# Designing a minibinder against muconolactone delta-isomerase

The target is muconolactone delta-isomerase from Pseudomonas.

Target sequence: MTFQRRSNSKPRFTVMRSFAIALTATLTFSLANAAFAAQQLPKVPTTKIIAIGSLTPTATPDAVSAVLPEEVRETVKLSLAGKIEQWNVRTDKSGVVFVLNVTDVSEARDMFAKMPLDKAGLMTFEFIPVGPLSPLALLLDQPAH

Starting binder sequence: MEPLPLSRRERRRLRRMLRQTERQFEELARAGRFDKAYFAYDWALGIARFIGEDPDAVEEAFEEVLREV

This is the structural model for those sequences.
């Protein structure tokens, strides 16, 4: 005679409730923080665009050197047209950073899509719209004593 | 390739960009970042040729810093 006991071992419902409650509380806290941050600072106007250029994986020194004379010429034309505030060579990888005197990301993309290195598939750009630091603007607006 | 006609202000701006790029290839070379130093050097050569400055002077500056490292 073999006694078969059927034992119902149920997962602890408390563990599943606690996990769901913790996840919900985290989401609501994050949303409240985002709304609070948006209320504290005025909207910052875009006054410059940062263009961050990186060589592509297919870029070889020979391919870049063959295109770079024309690239520099076109970059200088943009600078003379007042489109470039500053440029720097990157120190973390082979590439360049431009500070552009444009406020529309679409314009910045169109300008750089025409550039020889970009057309040759040797460089890509990321465009970051930027403006003045908002807390400094609040200090400038405070009444003097 | 003939340089574009430049105003005095435009020439000063482009010469400042050249000197800044030269400082960068020197700093990169002294830091042992030679592939990046050569990239910055190629940019400096292009600017010098475009504005009608002697590219041999840019080459001498780069060779001098390479001898130091």
């Amino acid at each position: 005679m073999t006694f078969q006991r059927r034992s119902n071992s149920k997962p602890r419902f408390t563990v599943m409730r606690s996990f769901a409650i913790a996840l919900t509380a985290t989401l609501t806290f994050s949303l409240a923080n985002a709304a609070f941050a948006a209320q504290q600072l005025p909207k910052v106007p875009t006054t410059k665009i940062i263009a961050i250029g990186s060589l592509t994986p297919t870029a070889t020194p020979d391919a870049v050197s063959a295109v770079l004379p024309e690239e520099v010429r076109e970059t200088v034309k943009l600078s003379l047209a007042g489109k470039i505030e500053q440029w720097n060579v990157r120190t973390d990888k082979s590439g360049v950073v431009f500070v552009l005197n444009v406020t529309d990301v679409s314009e910045a993309r169109d300008m750089f899509a025409k550039m020889p290195l970009d057309k040759a598939g040797l460089m890509t750009f990321e465009f970051i719209p930027v403006g003045p630091l908002s807390p400094l603007a609040l200090l400038l607006d405070q009444p003097a004593h | 390739m003939e340089p574009l006609p430049l105003s005095r202000r435009e020439r000063r701006r482009l010469r400042r960009m050249l000197r800044q790029t030269e400082r960068q290839f020197e700093e990169l070379a002294r830091a042992g970042r030679f592939d990046k130093a050569y990239f910055a050097y190629d940019w400096a050569l292009g600017i010098a040729r475009f504005i009608g400055e002697d590219p041999d002077a840019v080459e001498e500056a780069f060779e001098e810093v390479l001898r130091e490292v």

Every structure and binding outcome here is a prediction, with no measured affinity behind it.

## 1. Positions 13, 17 and 28

We begin with three swaps in the binder's first helix: R to Y at position 13, M to I at 17 and L to V at 28. This variant is predicted to preserve affinity. Neither it nor the starting design settles convincingly on the target, so we have no contacts to compare. The start remains our incumbent, the best design so far.

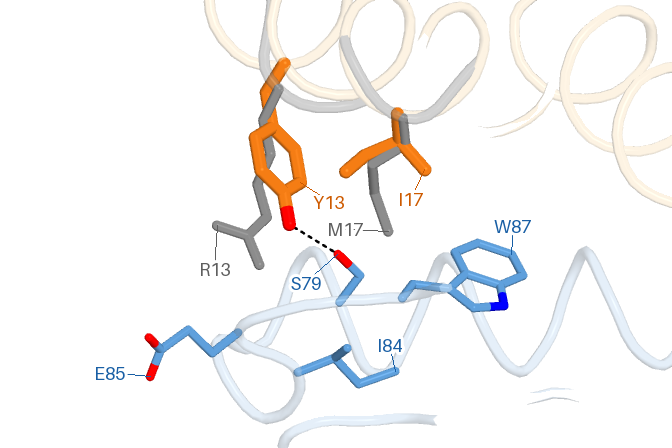
Binder swaps R to Y at 13 and M to I at 17 near target S79, I84, E85 and W87, with old side chains gray, new ones orange and target residues blue. Only one of the repeated predictions is pictured each time, with dashes for its possible hydrogen bonds; the description keeps to bonds found in a majority of the models.

## 2. Positions 6, 39 and 50

Once we introduce L to N at position 6, F to A at 39 and F to Y at 50, the modelled interaction weakens. Each swap trims a greasy side chain or makes it more polar, but with no reliable placement on the target, we cannot say which matters. The incumbent stays.

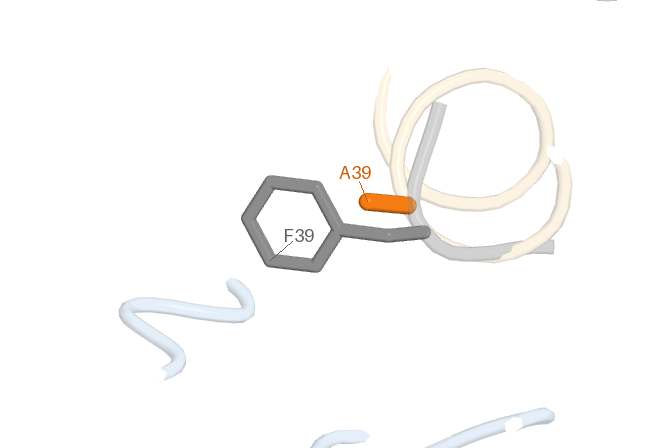
F to A at binder position 39, with the old binder laid onto the new pose and no target residue close enough to draw.

## 3. Positions 10, 33 and 36

With E to D at position 10, R to K at 33 and K to V at 36, the variant is expected to gain a great deal of affinity.

Now a well-defined complex appears. The binder's D10 rests against target L80. Its K33, in the loop between the first two helices, hydrogen-bonds to the backbone of target T91, and V36, on helix 2, nestles against target T91 and K93. Removing a positive charge beside that target lysine may help, though the swaps arrive together and share the credit. This becomes the incumbent.

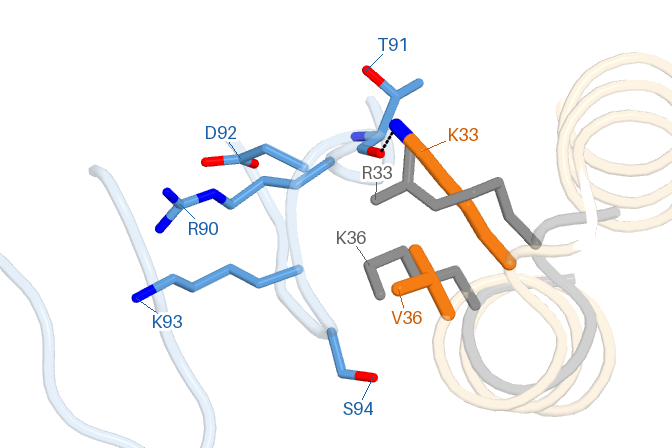
K to V at 36 and R to K at 33 beside the target stretch from R90 to S94.

## 4. Positions 28, 39 and 42

Next come L to I at position 28, F to L at 39 and D to E at 42. The computed verdict is a badly impaired binder.

The incumbent's F39 reaches target L55, V64, S94, G95, V96 and M123, whereas leucine keeps only S94 and G95. It may be too small for this largely hydrophobic patch. Binder I28 adds target V89 to its T91 contact, but E42 lets go of target S65, and hydrogen bonds to target S79 and S94 disappear elsewhere. We keep the incumbent.

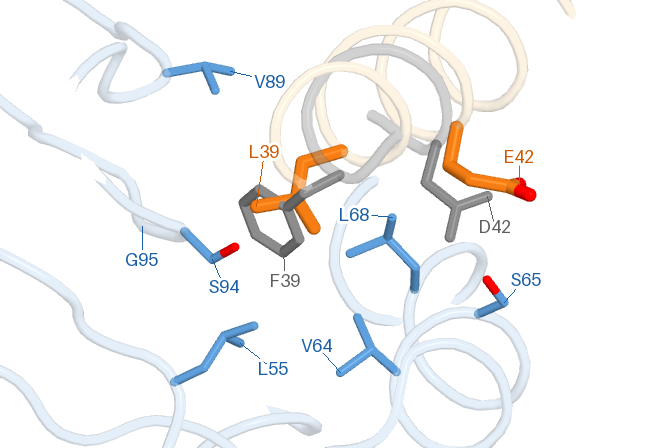
F to L at 39 and D to E at 42, with target residues including L55, V64, S65 and L68.

## 5. Positions 2, 24 and 38

The variant with E to P at position 2, Q to L at 24 and Y to E at 38 is predicted to lower affinity sharply. It loses any clear docking position. In the incumbent, Q24 lies against target V89, Y38 only grazes target P61 and S65, and E2 has no lasting partner. Those modest contacts do not explain so large a fall, and we discard the swaps.

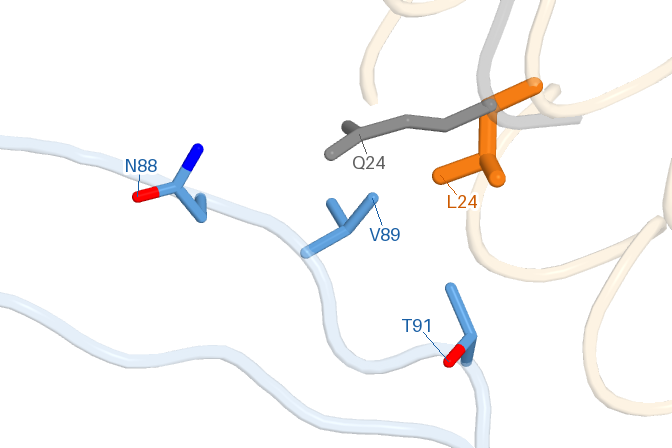
Q to L at 24 beside target N88, V89 and T91.

## 6. Positions 17 and 40

Once M to K at position 17 and A to T at 40 are introduced, the predicted interaction strengthens.

Methionine simply leans on target W87. Lysine keeps that contact and adds a hydrogen bond to the W87 backbone, a natural job for a long carbon chain tipped with an amine. Binder T40 touches target V89, as alanine does. The new bond is a plausible source of the gain, although it is not tested alone. Both swaps enter the incumbent.

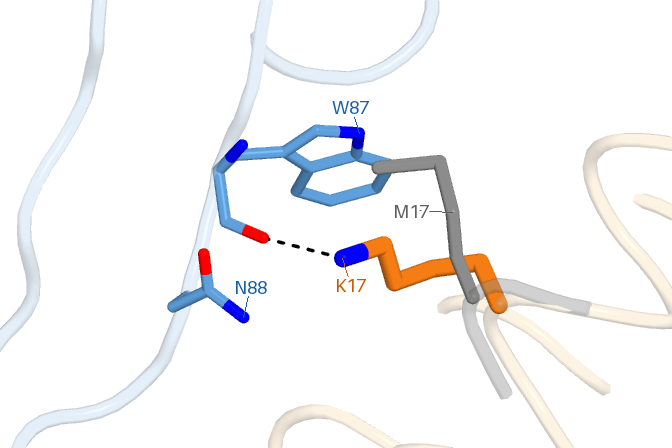
M to K at 17 beside target W87 and N88.

## 7. Positions 24, 33 and 39

With Q to W at position 24, K to Y at 33 and F to Q at 39, the variant is expected to lose much of its affinity. No dependable complex remains. The swaps put a bulky ring where Q24 meets target V89, remove the amine that bonds to target T91, and offer a polar amide to the hydrophobic patch under binder F39. Any of these could hurt, and the incumbent stands.

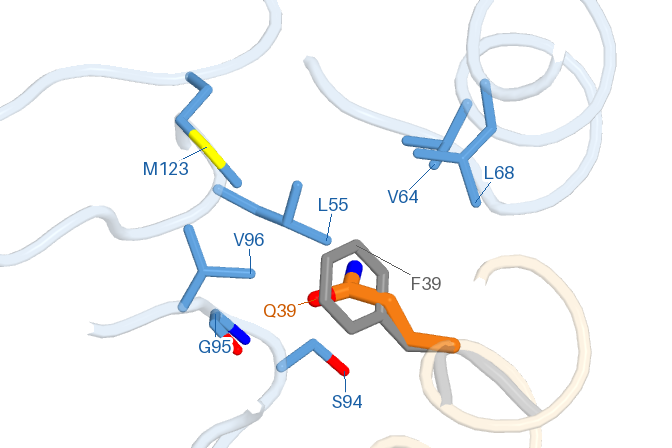
F to Q at 39, with the variant laid onto the earlier design's pose, near target L55, V64, V96 and M123.

## 8. Positions 6, 17 and 49

Now take L to A at position 6, K to R at 17 and R to F at 49. Our predicted verdict is a much poorer binder.

Yet arginine keeps both the packing and the backbone bond to target W87, and binder A6 sits against target L80, which leucine only brushes. Binder F49 loses a faint contact with target P69, and D42 packs less against target S65. These small changes leave the drop unexplained. Nothing carries forward.

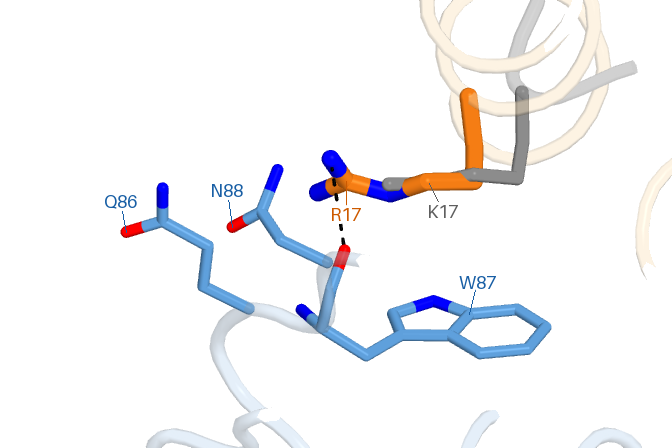
K to R at 17 beside target Q86, W87 and N88.

## 9. Positions 17 and 43

The variant with K to I at position 17 and W to Y at 43 is modelled as strongly affinity-lowering.

Isoleucine still touches target W87, but its side chain cannot hydrogen-bond. On helix 2, the binder's W43 spans target L68, V72, T75, W87, V89 and V96. Tyrosine gains a hydrogen bond to W87 but loses T75, and the smaller ring may fill this hydrophobic surface less well. Binder F50 also slips off target R73 and L80. The incumbent holds.

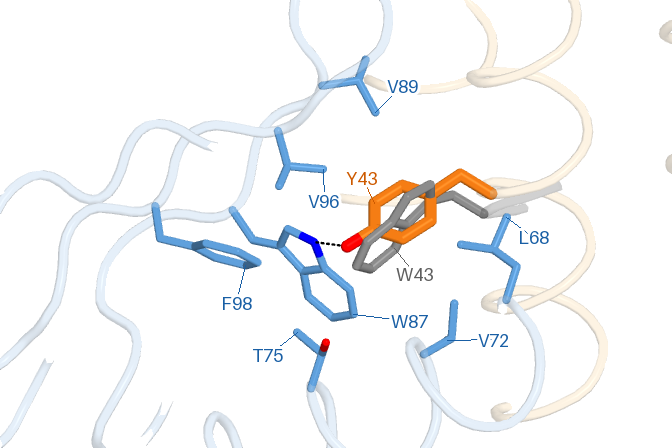
W to Y at 43 among target L68, V72, T75, W87, V89, V96 and F98.

## 10. Positions 14, 20 and 24

Once we make L to Y at position 14, Q to M at 20 and Q to E at 24, the computed interaction weakens drastically. The binder's placement becomes uncertain. In the incumbent, L14 touches target V76, Q20 skims target N88, and Q24 meets target V89. Every replacement of Q24 so far accompanies a lost pose, which makes it a suspect, though never an isolated one. We stay with the incumbent.

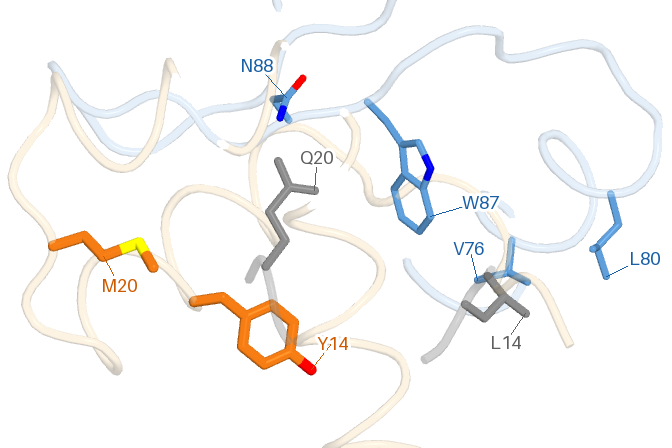
L to Y at 14 and Q to M at 20, with the variant laid onto the earlier design's pose, near target V76, L80, W87 and N88.

## 11. Positions 6 and 33

With L to M at position 6 and K back to R at 33, the variant is predicted to lose affinity.

Methionine makes firmer contact with target L80, and a few contacts appear elsewhere. Arginine, however, trades lysine's bond to the backbone of target T91 for one to the backbone of D92. Perhaps lysine fits this target loop better, but methionine could also bear the blame. The incumbent is unchanged.

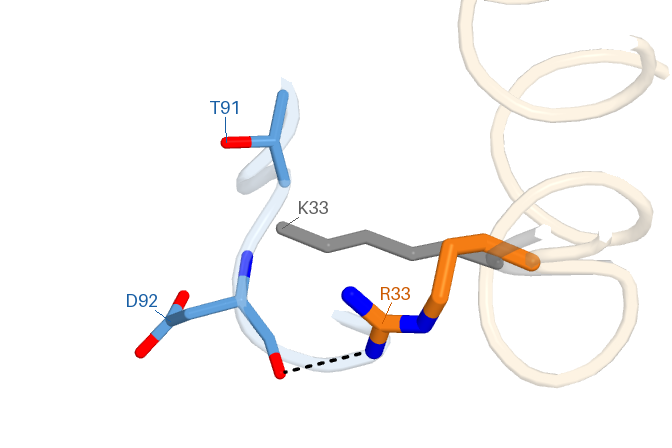
K to R at 33 beside target T91 and D92.

## 12. Positions 14, 42 and 50

Here we have L to Y at position 14, D to A at 42 and F to L at 50. The modelled verdict is a roughly equivalent binder.

Binder Y14 extends from target V76 to S79, L80 and W87, and hydrogen-bonds to S79, so tyrosine alone is unlikely to explain the failure of variant 10. Meanwhile A42 gives up the bond to target S65, and L50 exchanges target L80 for V72. Gains and losses may cancel, and we retain the incumbent.

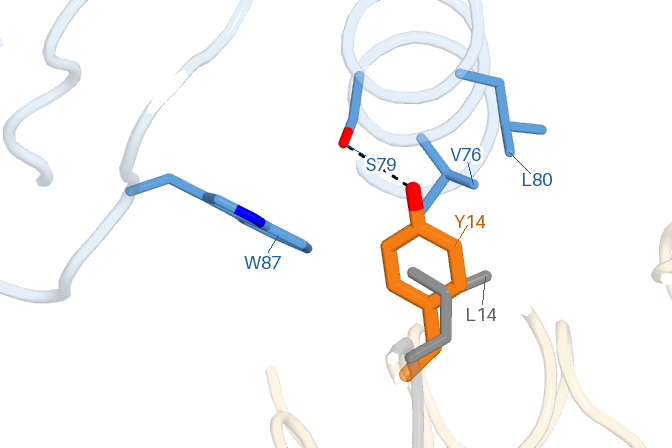
L to Y at 14 beside target V76, S79, L80 and W87.

## 13. Positions 14, 28 and 33

The variant with L to I at position 14, L to R at 28 and K to I at 33 is predicted to cut affinity severely. It finds no settled pose. Isoleucine adds an early side-chain branch where L14 meets target V76. The other swaps both disturb the grip on target T91, charging the residue that packs there and removing the amine that bonds to it. That is a plausible cause, and the incumbent remains.

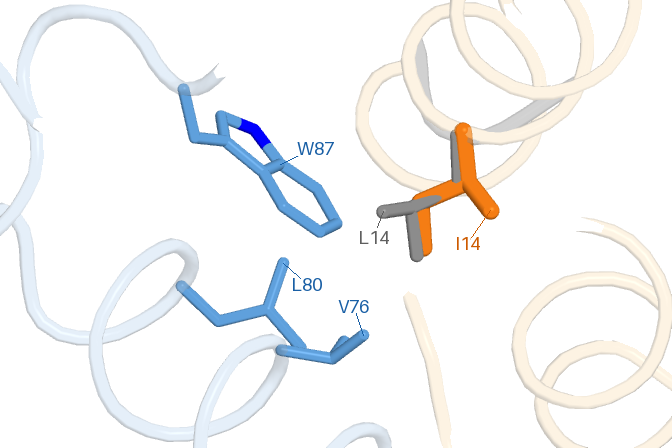
L to I at 14, with the variant laid onto the earlier design's pose, near target V76, L80 and W87.

## 14. Positions 42 and 46

Once D to Y at position 42 and G to I at 46 are introduced, the predicted interaction becomes far weaker.

Tyrosine keeps target L68 but loses S65. Isoleucine presses against target L68, P69 and V72, where glycine only just reaches V72. Elsewhere, binder F39 leaves target M123 and F50 shifts from target L80 toward V72. The added bulk may be nudging helix 2 out of place. We keep neither swap.

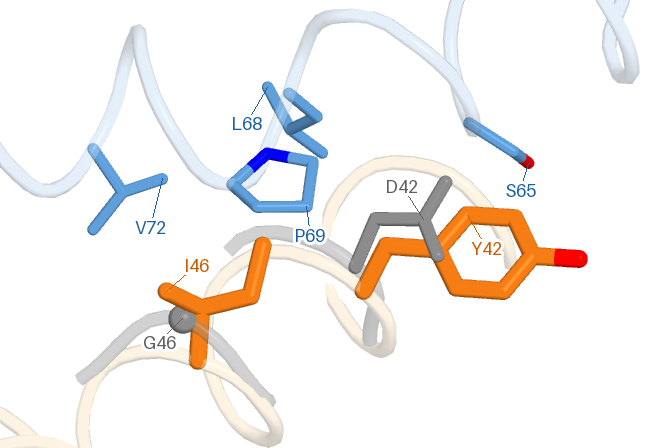
D to Y at 42 and G to I at 46 against target S65, L68, P69 and V72.

## 15. Positions 1 and 42

With M to S at position 1 and D to E at 42, the variant is expected to gain affinity.

Neither residue at position 1 holds steadily to the target. Glutamate keeps aspartate's hydrogen bond to target S65 and its packing with S65 and L68. Binder F39 actually loses target L55 and M123, so the contacts do not explain the gain. They do suggest that the trouble in variant 4 lies beyond E42 alone. This is our new incumbent.

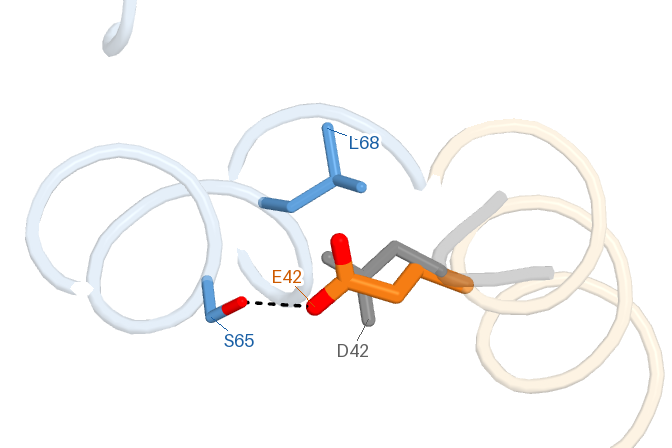
D to E at 42 beside target S65 and L68.

## 16. Positions 17 and 40

Consider K to F at position 17 and T to M at 40. The computed verdict is a greatly weakened binder, with no trustworthy placement. Phenylalanine cannot supply lysine's bond to the backbone of target W87, and methionine may crowd target V89, where the small threonine fits. We cannot separate these possibilities, and the incumbent stays.

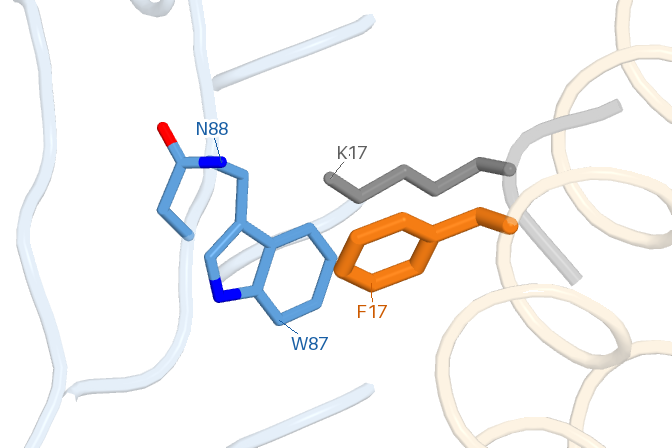
K to F at 17 beside target W87 and N88.

## 17. Positions 45, 50 and 59

The variant with L to E at position 45, F to V at 50 and E to R at 59 is predicted to enhance affinity.

Binder positions 45 and 59 have no steady target partner before or after. Valine keeps target R73 and V76 while releasing L80. The binder's N-terminal loop now engages, with the E2 backbone bonding to target R73 and L4 lying against R73 and V76. The smaller valine may make room for that loop, though the other swaps could contribute. All three carry forward.

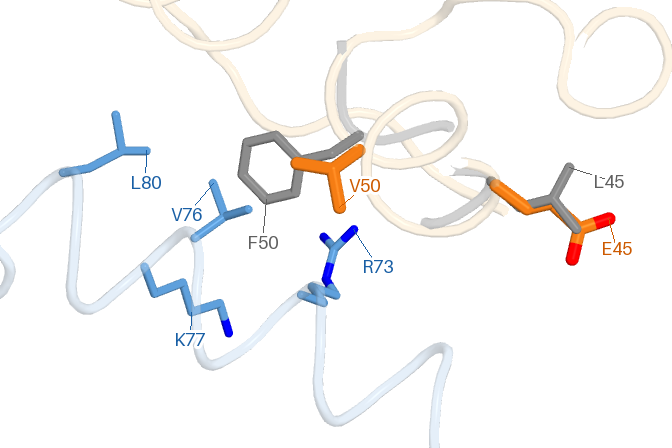
F to V at 50 and L to E at 45, with target R73, V76, K77 and L80.

## What the target wants

Variant 17 is the overall best, with a confidently modelled interface and far better predicted binding than the start.

Final binder sequence: SEPLPLSRRDRRRLRRKLRQTERQFEELARAGKFDVAYFTYEWAEGIARVIGEDPDAVREAFEEVLREV

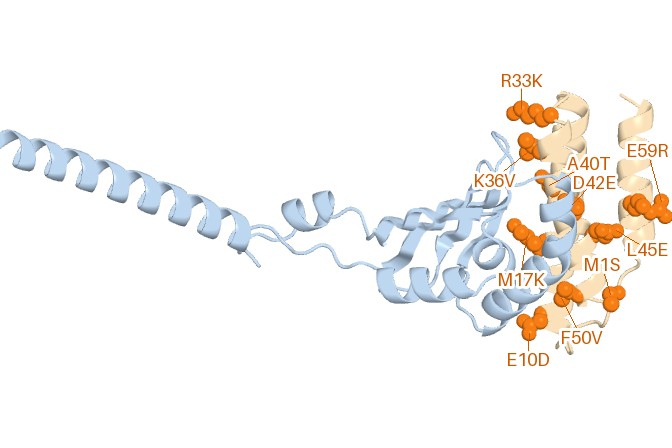
The whole final complex, with the target pale blue, the binder pale orange and side chains that differ from the start as orange spheres.

Because the swaps come in groups, the preferences we draw from them are inferences. The predictions favor large aromatics at the center of binder helix 2: W43 across target L68, V72, W87, V89 and V96, and F39 against target L55, V64, S94 and G95. Around them, they favor compact side chains, with V36 at target T91 and K93, T40 at V89, and V50 at R73 and V76. Binder L4, L14 and L28 add hydrophobic packing.

For polar contacts, they favor lysines at binder positions 17 and 33, bonding to the backbones of target W87 and T91, and an acidic residue at 42, preferably glutamate, bonding to target S65. Binder R13 adds a bond to target S79.

They disfavor shrinking F39 or W43, replacing Q24 or either lysine, even with arginine, and adding bulk at 42 and 46 together. Above all, they favor side chains that fit, since extra contacts alone often bring no predicted gain.